Side-chain swaps in a minibinder against FlgN

The surface that the binder covered on FlgN, a protein from Lachnospiraceae, was a long stretch of helices, with hydrophobic patches set among charged and polar side chains. The 63-residue minibinder laid its long first helix across this surface, while a loop and a shorter second helix added contacts nearby. All structures and binding outcomes described here were computed predictions, and none was measured in an experiment.

Target sequence: MDNNSTYIQVMIQSLNRKIEVLEKIIGYTQEQEHVLKEEEVDLDQFGDLIDEKQKWIEQLNLLDTGFEKLFERVKEEIQLHREEYHEEIEQMQGLIKKITDLGVVLQTSELRNKVRFEQYSANKKKEIREFKMSNTSASKYYQNMANQHQGQSYFLDKKK

Starting binder: MEDDDDGETDDERRFRRVRRKGEKDIERTRKALKKQLKSSLKFLIAFGLEEEAEEFAKILKAI

Here is the predicted structure of the unmutated complex.
Amino acid sequence: MDNNSTYIQVMIQSLNRKIEVLEKIIGYTQEQEHVLKEEEVDLDQFGDLIDEKQKWIEQLNLLDTGFEKLFERVKEEIQLHREEYHEEIEQMQGLIKKITDLGVVLQTSELRNKVRFEQYSANKKKEIREFKMSNTSASKYYQNMANQHQGQSYFLDKKK
Amino acid sequence: MEDDDDGETDDERRFRRVRRKGEKDIERTRKALKKQLKSSLKFLIAFGLEEEAEEFAKILKAI
Repeated sequence: MDNNSTYIQVMIQSLNRKIEVLEKIIGYTQEQEHVLKEEEVDLDQFGDLIDEKQKWIEQLNLLDTGFEKLFERVKEEIQLHREEYHEEIEQMQGLIKKITDLGVVLQTSELRNKVRFEQYSANKKKEIREFKMSNTSASKYYQNMANQHQGQSYFLDKKK
Repeated sequence: MEDDDDGETDDERRFRRVRRKGEKDIERTRKALKKQLKSSLKFLIAFGLEEEAEEFAKILKAI
């Protein structure tokens, strides 16, 4: 078995591994969707899912880099000898089609999660801001009443 | 509790951390997927599979 045949077999293994990794990432992304759909979003669970998903995204990036390096080494040989590598080319085409299909699933799920996450974040920021404004107003009123009794200044539009 | 006089409660701090993580997660995932699809596209073009390459290019542009 020459070096080019070995490199091609490693490329096929890499594509099979990419499928496994993408399925993991999709699974964690779907779990994120379930967490974001709940009336009370469990932020700790959401964060844990992000940490797990990151590990698999790192694996995907490593596989992409390795695949590209091998491809650059063998692409001219394969192009010059296409009939010799016909079966391997067809196998890789099928795996790449499956990887692309999984990529569409992931992108669609990510877009739904992005919308939900951004809406949750905006609502939460509004809640925090409104709570702080209510506290600041109450604190200002108490300070004004205490200052009226003691002759102090009234200026602040801020917290307790 | 309380005085919030000085700033963030534990819940606000947790929200801020997770919000930032979520923003990074979205971008990291998009970049990784785009990189992978670009690699696949190079392969399809190199082997003269232009119809499949055109389908991949449409998907990649949408990302």

Each candidate was made from the incumbent, the best design up to that point, and its swaps were carried forward only if it became the new incumbent. Swapped residues belong to the binder, and the partners they touched belong to the target.

1. The first candidate combined Asp4Tyr, at a loop position with no steady partner, and Val18Ala, where valine rested on Leu43. Predicted binding was essentially unchanged. Alanine still reached Leu43, which may explain why the smaller side chain was tolerated.

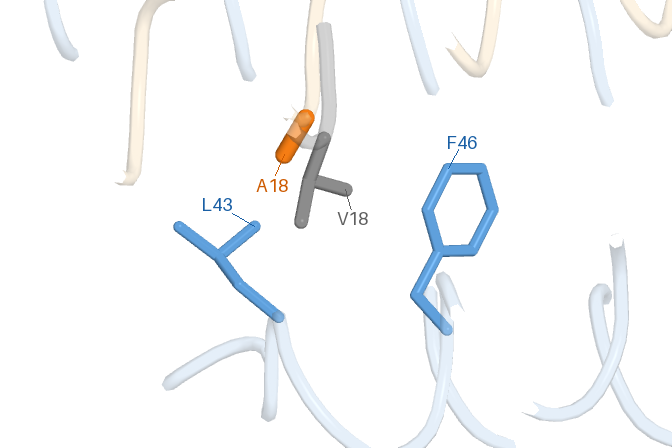
Val18Ala beside target Leu43 and Phe46, with the old side chain gray, the new one orange and target residues blue. Only one of the repeated predictions is pictured each time, with dashes for its possible hydrogen bonds; a bond that most other predictions lack is treated as absent in the text.

2. Ser40Leu replaced a serine that grazed Ile96, and Phe47Tyr altered a ring lying among Phe71, Ile78, Gln79 and Ile89. The modelled interaction stayed about as strong. Leucine met Phe67, Ile96 and Ile99, but tyrosine lacked the Ile89 contact, so gains and losses may have cancelled.

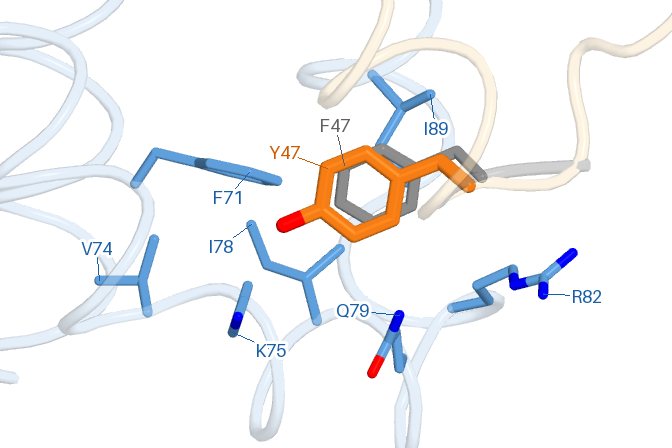
Phe47Tyr among target Phe71, Ile78, Gln79, Arg82 and Ile89.

3. Asp3Ser changed a loop residue without a lasting contact, while Leu37Lys replaced a leucine lying against Thr100. The candidate was predicted to bind about as well as the incumbent. Lysine formed a hydrogen bond to Gln107, plausibly compensating for the lost packing.

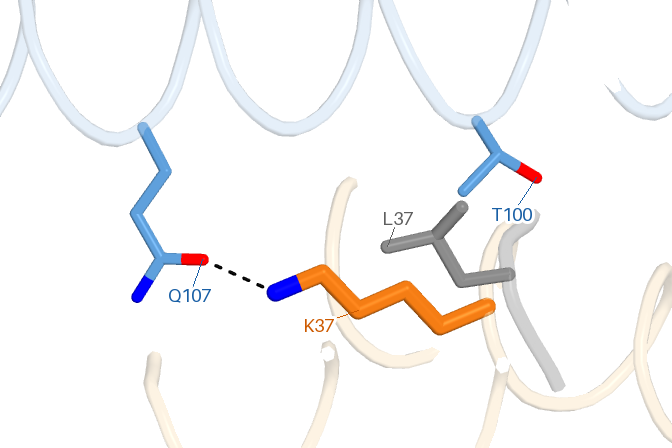
Leu37Lys with target Thr100 and Gln107.

4. Asp5Glu, at another unengaged loop position, came with Ser39Gly, where serine brushed Phe67 and Glu68. Predicted binding held level. Neither new residue had a steady partner, and there was probably little interaction to lose.

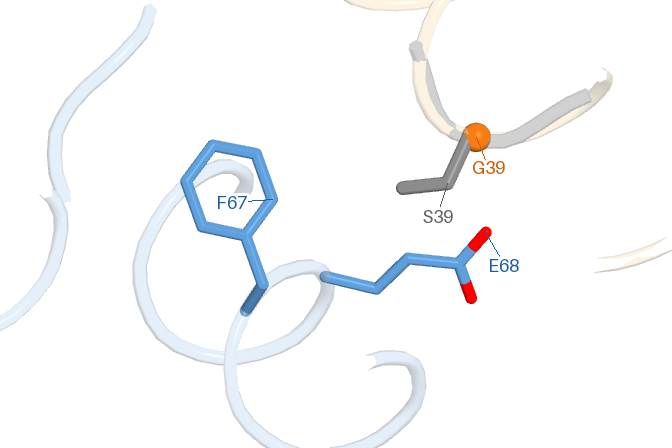
Ser39Gly near target Phe67 and Glu68.

5. Lys21Arg replaced a lysine that touched Ile50 and formed a salt bridge with Asp51, and Glu23Asp shortened a side chain that just reached Phe117. The pair made no appreciable difference to predicted binding. Aspartate made no steady contact, while arginine traded Ile50 for Gly47 and kept the salt bridge, suggesting that either positive residue could serve.

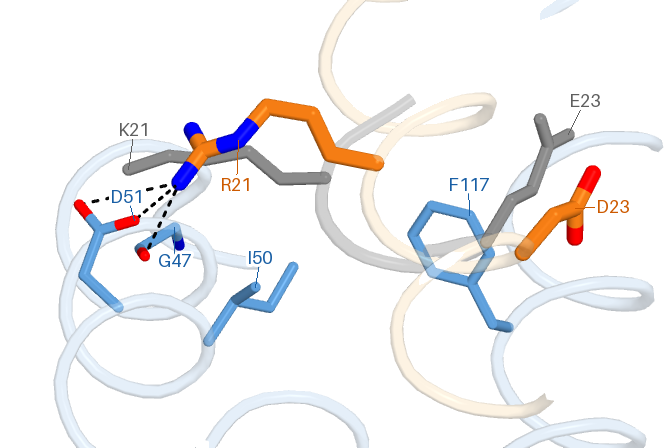
Lys21Arg and Glu23Asp with target Gly47, Ile50, Asp51 and Phe117.

6. Phe15Leu removed a ring that contacted Leu43, Tyr120, Ser121, Lys124, Lys125 and Ile128, and Phe56Tyr added a hydroxyl to one resting on Ile96 and Thr100. This candidate was predicted to bind better and became the incumbent. Leucine kept all those partners except Lys125 and Ile128, and tyrosine kept both of its own. Nearby, binder Val18 gained Phe117, and binder Lys21 hydrogen-bonded to the backbone of Gly47. The smaller leucine may have let the helix settle differently, but neither swap was tested alone.

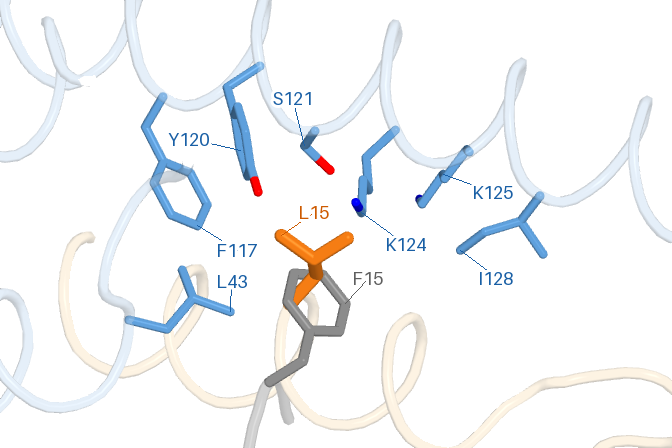
Phe15Leu among target Leu43, Tyr120, Ser121, Lys124, Lys125 and Ile128.

7. Leu49Gln replaced a loop leucine in contact with Gln93, and Tyr56Trp enlarged the ring on Ile96 and Thr100. The modelled interaction got weaker, and both swaps were dropped. Tryptophan added Lys97, but glutamine only grazed Gln93, with which binder Glu52 also lost contact. Reduced hydrophobic packing in the loop or the bulk of tryptophan could have been responsible.

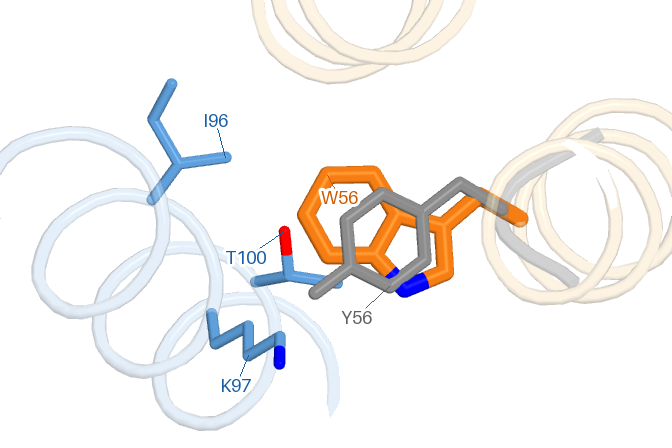
Tyr56Trp beside target Ile96, Lys97 and Thr100.

8. Glu23Leu removed a negative charge close to Glu118, while Leu33Ile reshaped a side chain lying on Gly103. Predicted binding was much as before. Leu23 reached Phe117, and Ile33 met Leu106, Gln107 and Glu110. Binder Leu15, however, lost Leu43 and Tyr120 while picking up Ile128, which perhaps offset these gains.

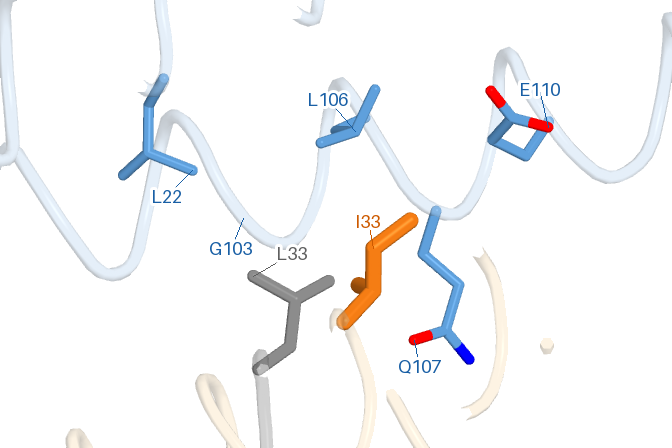
Leu33Ile among target Gly103, Leu106, Gln107 and Glu110.

9. Ile26Val trimmed a residue touching Glu110 and Lys114, and Glu52Ala removed a hydrogen-bonding partner of Gln93. The modelled interaction remained comparable to the incumbent's. Both smaller residues made only glancing contacts, implying that the original ones had contributed little.

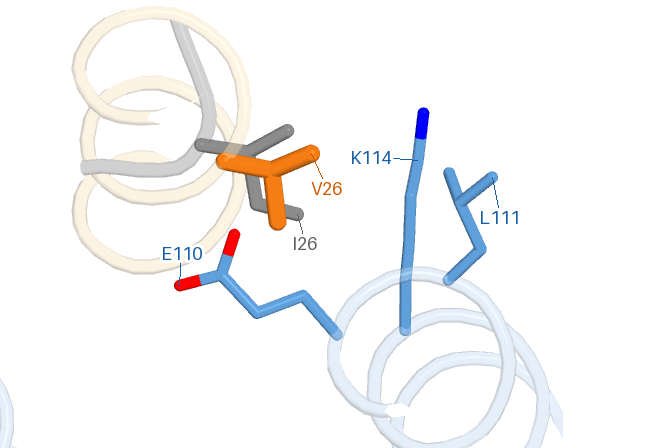
Ile26Val near target Glu110, Leu111 and Lys114.

10. Arg19Lys replaced an arginine that lay on Phe117 and paired with Glu118, while Phe47His changed the ring among Phe71, Lys75, Ile78, Gln79 and Ile89. The candidate was predicted to bind about equally well. Lysine retained only Phe117, and histidine only Ile78 and Ile89. The contacts did not explain why these losses were tolerated.

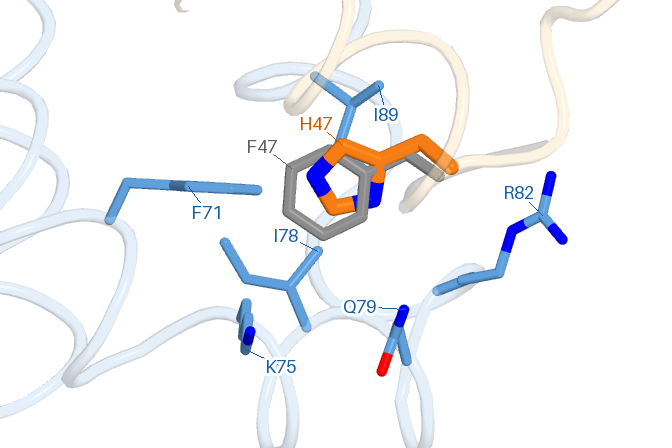
Phe47His among target Phe71, Lys75, Ile78, Gln79 and Ile89.

11. Lys35Phe replaced a lysine that touched Asp64 and hydrogen-bonded to Thr65 and the Asn61 backbone, and Gln36Tyr replaced a glutamine resting on Ile99. Predicted binding was reduced, so the incumbent stood. Phenylalanine lay against Asp64 and Thr65 without hydrogen bonds, tyrosine reached Leu22, Leu60, Ile99 and Gly103, and binder Ser39 lost its bond to Asp64. A nonpolar ring may have suited that polar patch poorly, or tyrosine may have crowded its site despite bonding to the target backbone.

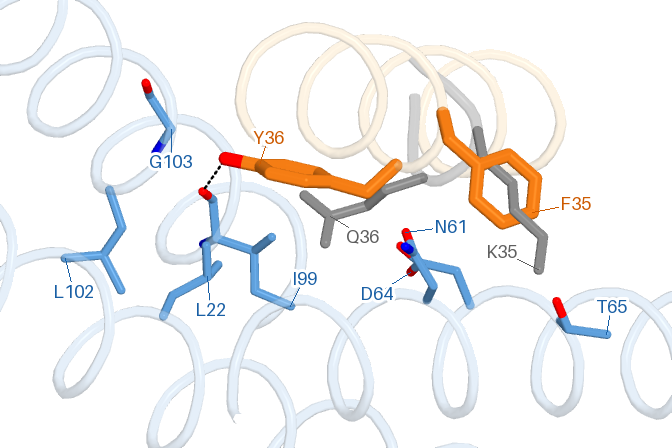
Lys35Phe and Gln36Tyr with target Leu22, Asn61, Asp64, Thr65, Ile99 and Gly103.

12. Glu12Lys reversed the charge of a residue that touched Ile128 and paired with Lys132, and Ser39Gly removed the hydroxyl bonded to Asp64. Predicted binding showed no clear change. Lys12 now faced the like charge of Lys132, and glycine had no steady partner. The lost polar interactions may have been worth little in competition with water.

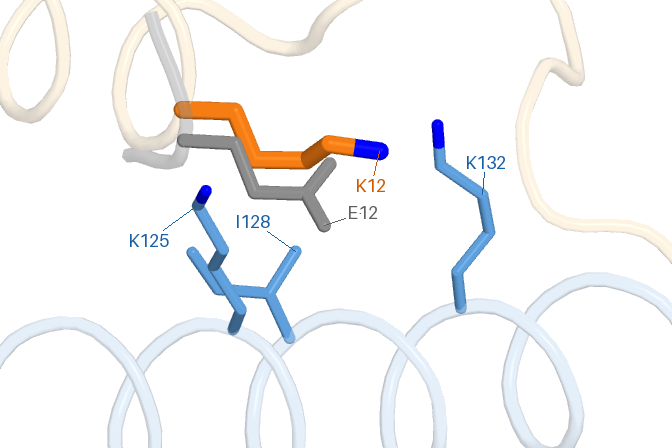
Glu12Lys near target Lys125, Ile128 and Lys132.

13. Thr29Ile replaced a threonine that contacted Leu106 and hydrogen-bonded to Glu110, while Ser39Asp replaced the serine bonded to Asp64. The strength of the modelled interaction was similar. Isoleucine lost the hydrogen bond but added Ile57, and aspartate sat near the acidic Asp64 and Glu68. Extra packing may have balanced repulsion, or both effects may have been small.

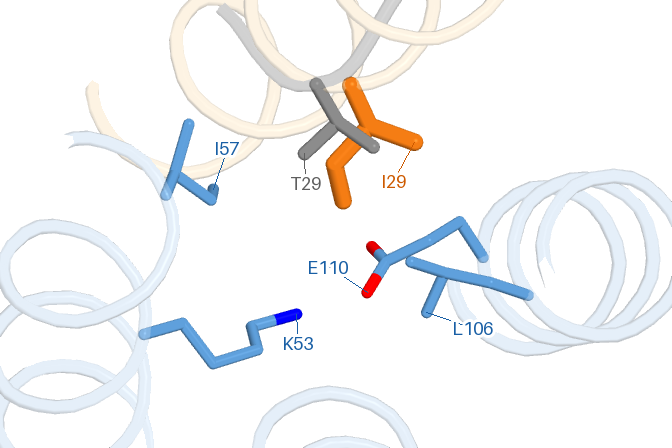
Thr29Ile among target Lys53, Ile57, Leu106 and Glu110.

14. Leu49Phe enlarged the loop residue on Gln93, and Ile63Leu altered the terminal residue on Gln107. The candidate was predicted to bind more tightly and took over as incumbent. Phenylalanine spread across Ile89, Glu90 and Gln93, while leucine simply kept Gln107. Binder Lys35 also gained a salt bridge with Asp64, although binder Glu52 lost Gln93. Broader packing by the ring seemed the likelier cause, but the two swaps were not separated.

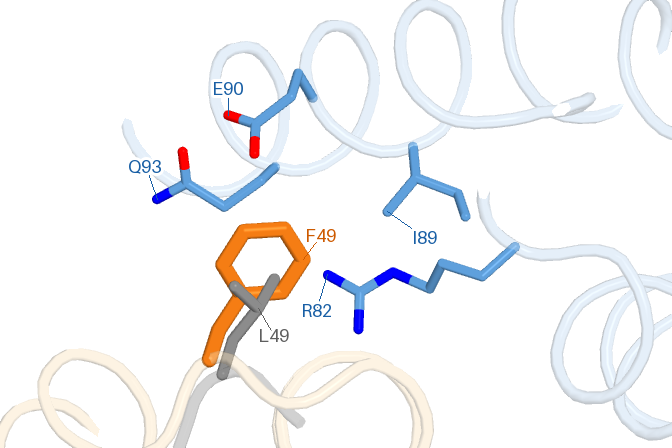
Leu49Phe beside target Arg82, Ile89, Glu90 and Gln93.

15. Lys35Ala removed the lysine bonded to Asn61, Asp64 and Thr65, and Ser40Ala changed a serine in marginal contact with Ile96. Predicted binding was effectively the same. The alanines merely brushed Asp64 and Ile96, respectively. The lysine's bonds thus appeared dispensable, suggesting that candidate 11 had suffered more from an added ring than from their loss.

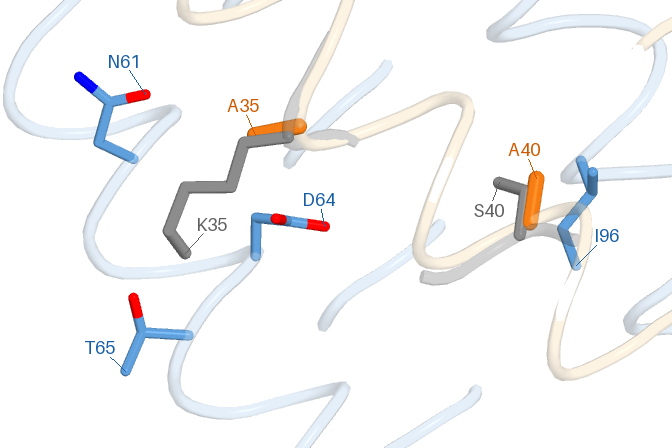
Lys35Ala and Ser40Ala with target Asn61, Asp64, Thr65 and Ile96.

16. Thr29Leu replaced the threonine on Leu106 and Glu110, and Gln36Val replaced the glutamine on Ile99. The modelled interaction grew neither clearly stronger nor weaker. Like isoleucine before it, leucine gained Ile57 and gave up a hydrogen bond, while valine touched Leu60 and Asp64 in place of Ile99. These may have been roughly even exchanges.

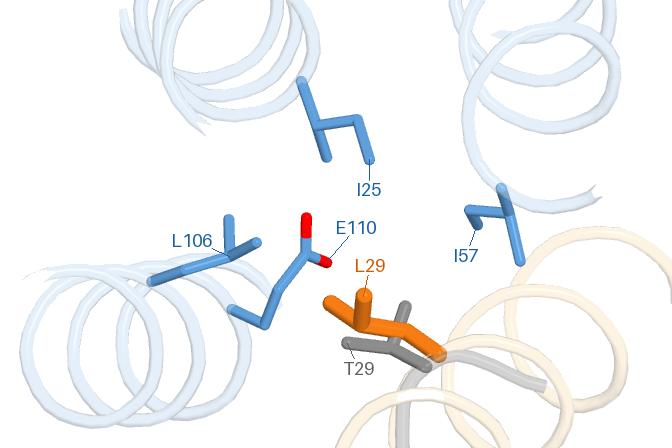
Thr29Leu among target Ile25, Ile57, Leu106 and Glu110.

17. Asp25Asn neutralized a residue that touched Ile50, paired with Lys53 and lay near Glu110, while Ile26Ser shrank the side chain on Glu110 and Lys114. The candidate was predicted to bind much like the incumbent. Asparagine kept only Ile50, and serine scarcely reached Glu110. Relief of repulsion from Glu110 may have made up for the lost salt bridge.

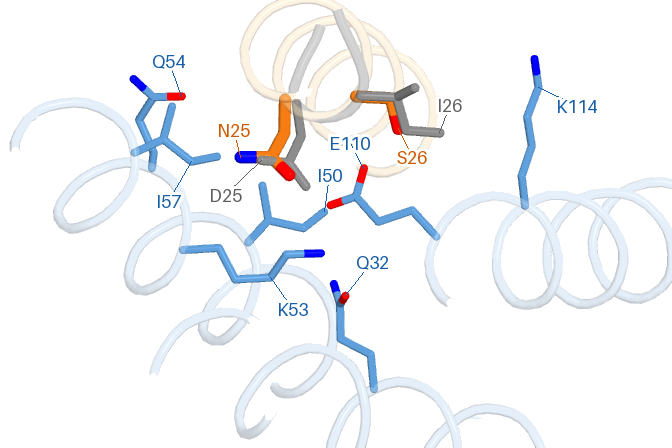
Asp25Asn and Ile26Ser with target Ile50, Lys53, Glu110 and Lys114.

The best design overall was candidate 14, which carried Phe15Leu, Leu49Phe, Phe56Tyr and Ile63Leu. It was predicted to bind far better than the starting binder, and its interface was modelled with confidence.

Final binder: MEDDDDGETDDERRLRRVRRKGEKDIERTRKALKKQLKSSLKFLIAFGFEEEAEEYAKILKAL

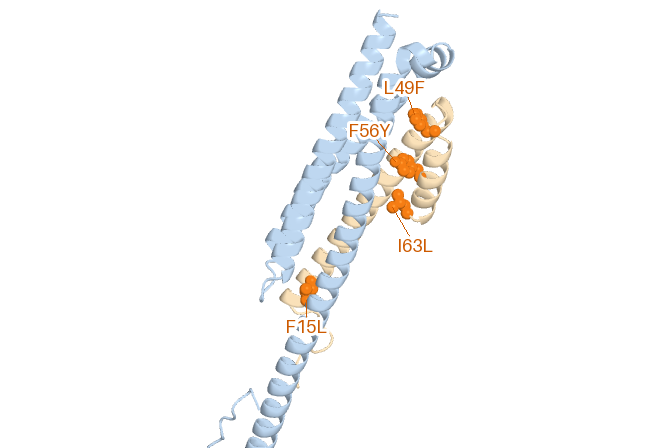
The final complex, with the target pale blue, the binder pale orange and side chains that differ from the start as orange spheres.

The predictions favored a binder with hydrophobic packing at both ends of its long helix. At one end, binder Phe43, Phe47, Phe49 and Tyr56 covered the target patch around Phe71, Ile78, Ile89, Met92 and Ile96, although position 43 was never varied and position 47 tolerated other rings. At the other, binder Leu15 and Val18 covered target Leu43, Phe117 and Tyr120. The preferred pairs were leucine at 15 with tyrosine at 56, and phenylalanine at 49 with leucine at 63.

Along the helix, binder Arg14, Lys21, Lys35 and Lys42 complemented acidic target residues, yet candidates that removed salt bridges at binder positions 12, 19, 25 or 35 held level in predicted binding, as did those adding aliphatic contacts at 29, 33 or 40. The predictions disfavored a polar glutamine at 49 together with a bulky tryptophan at 56, and adjacent aromatic rings at 35 and 36, where smaller or flexible side chains were accommodated.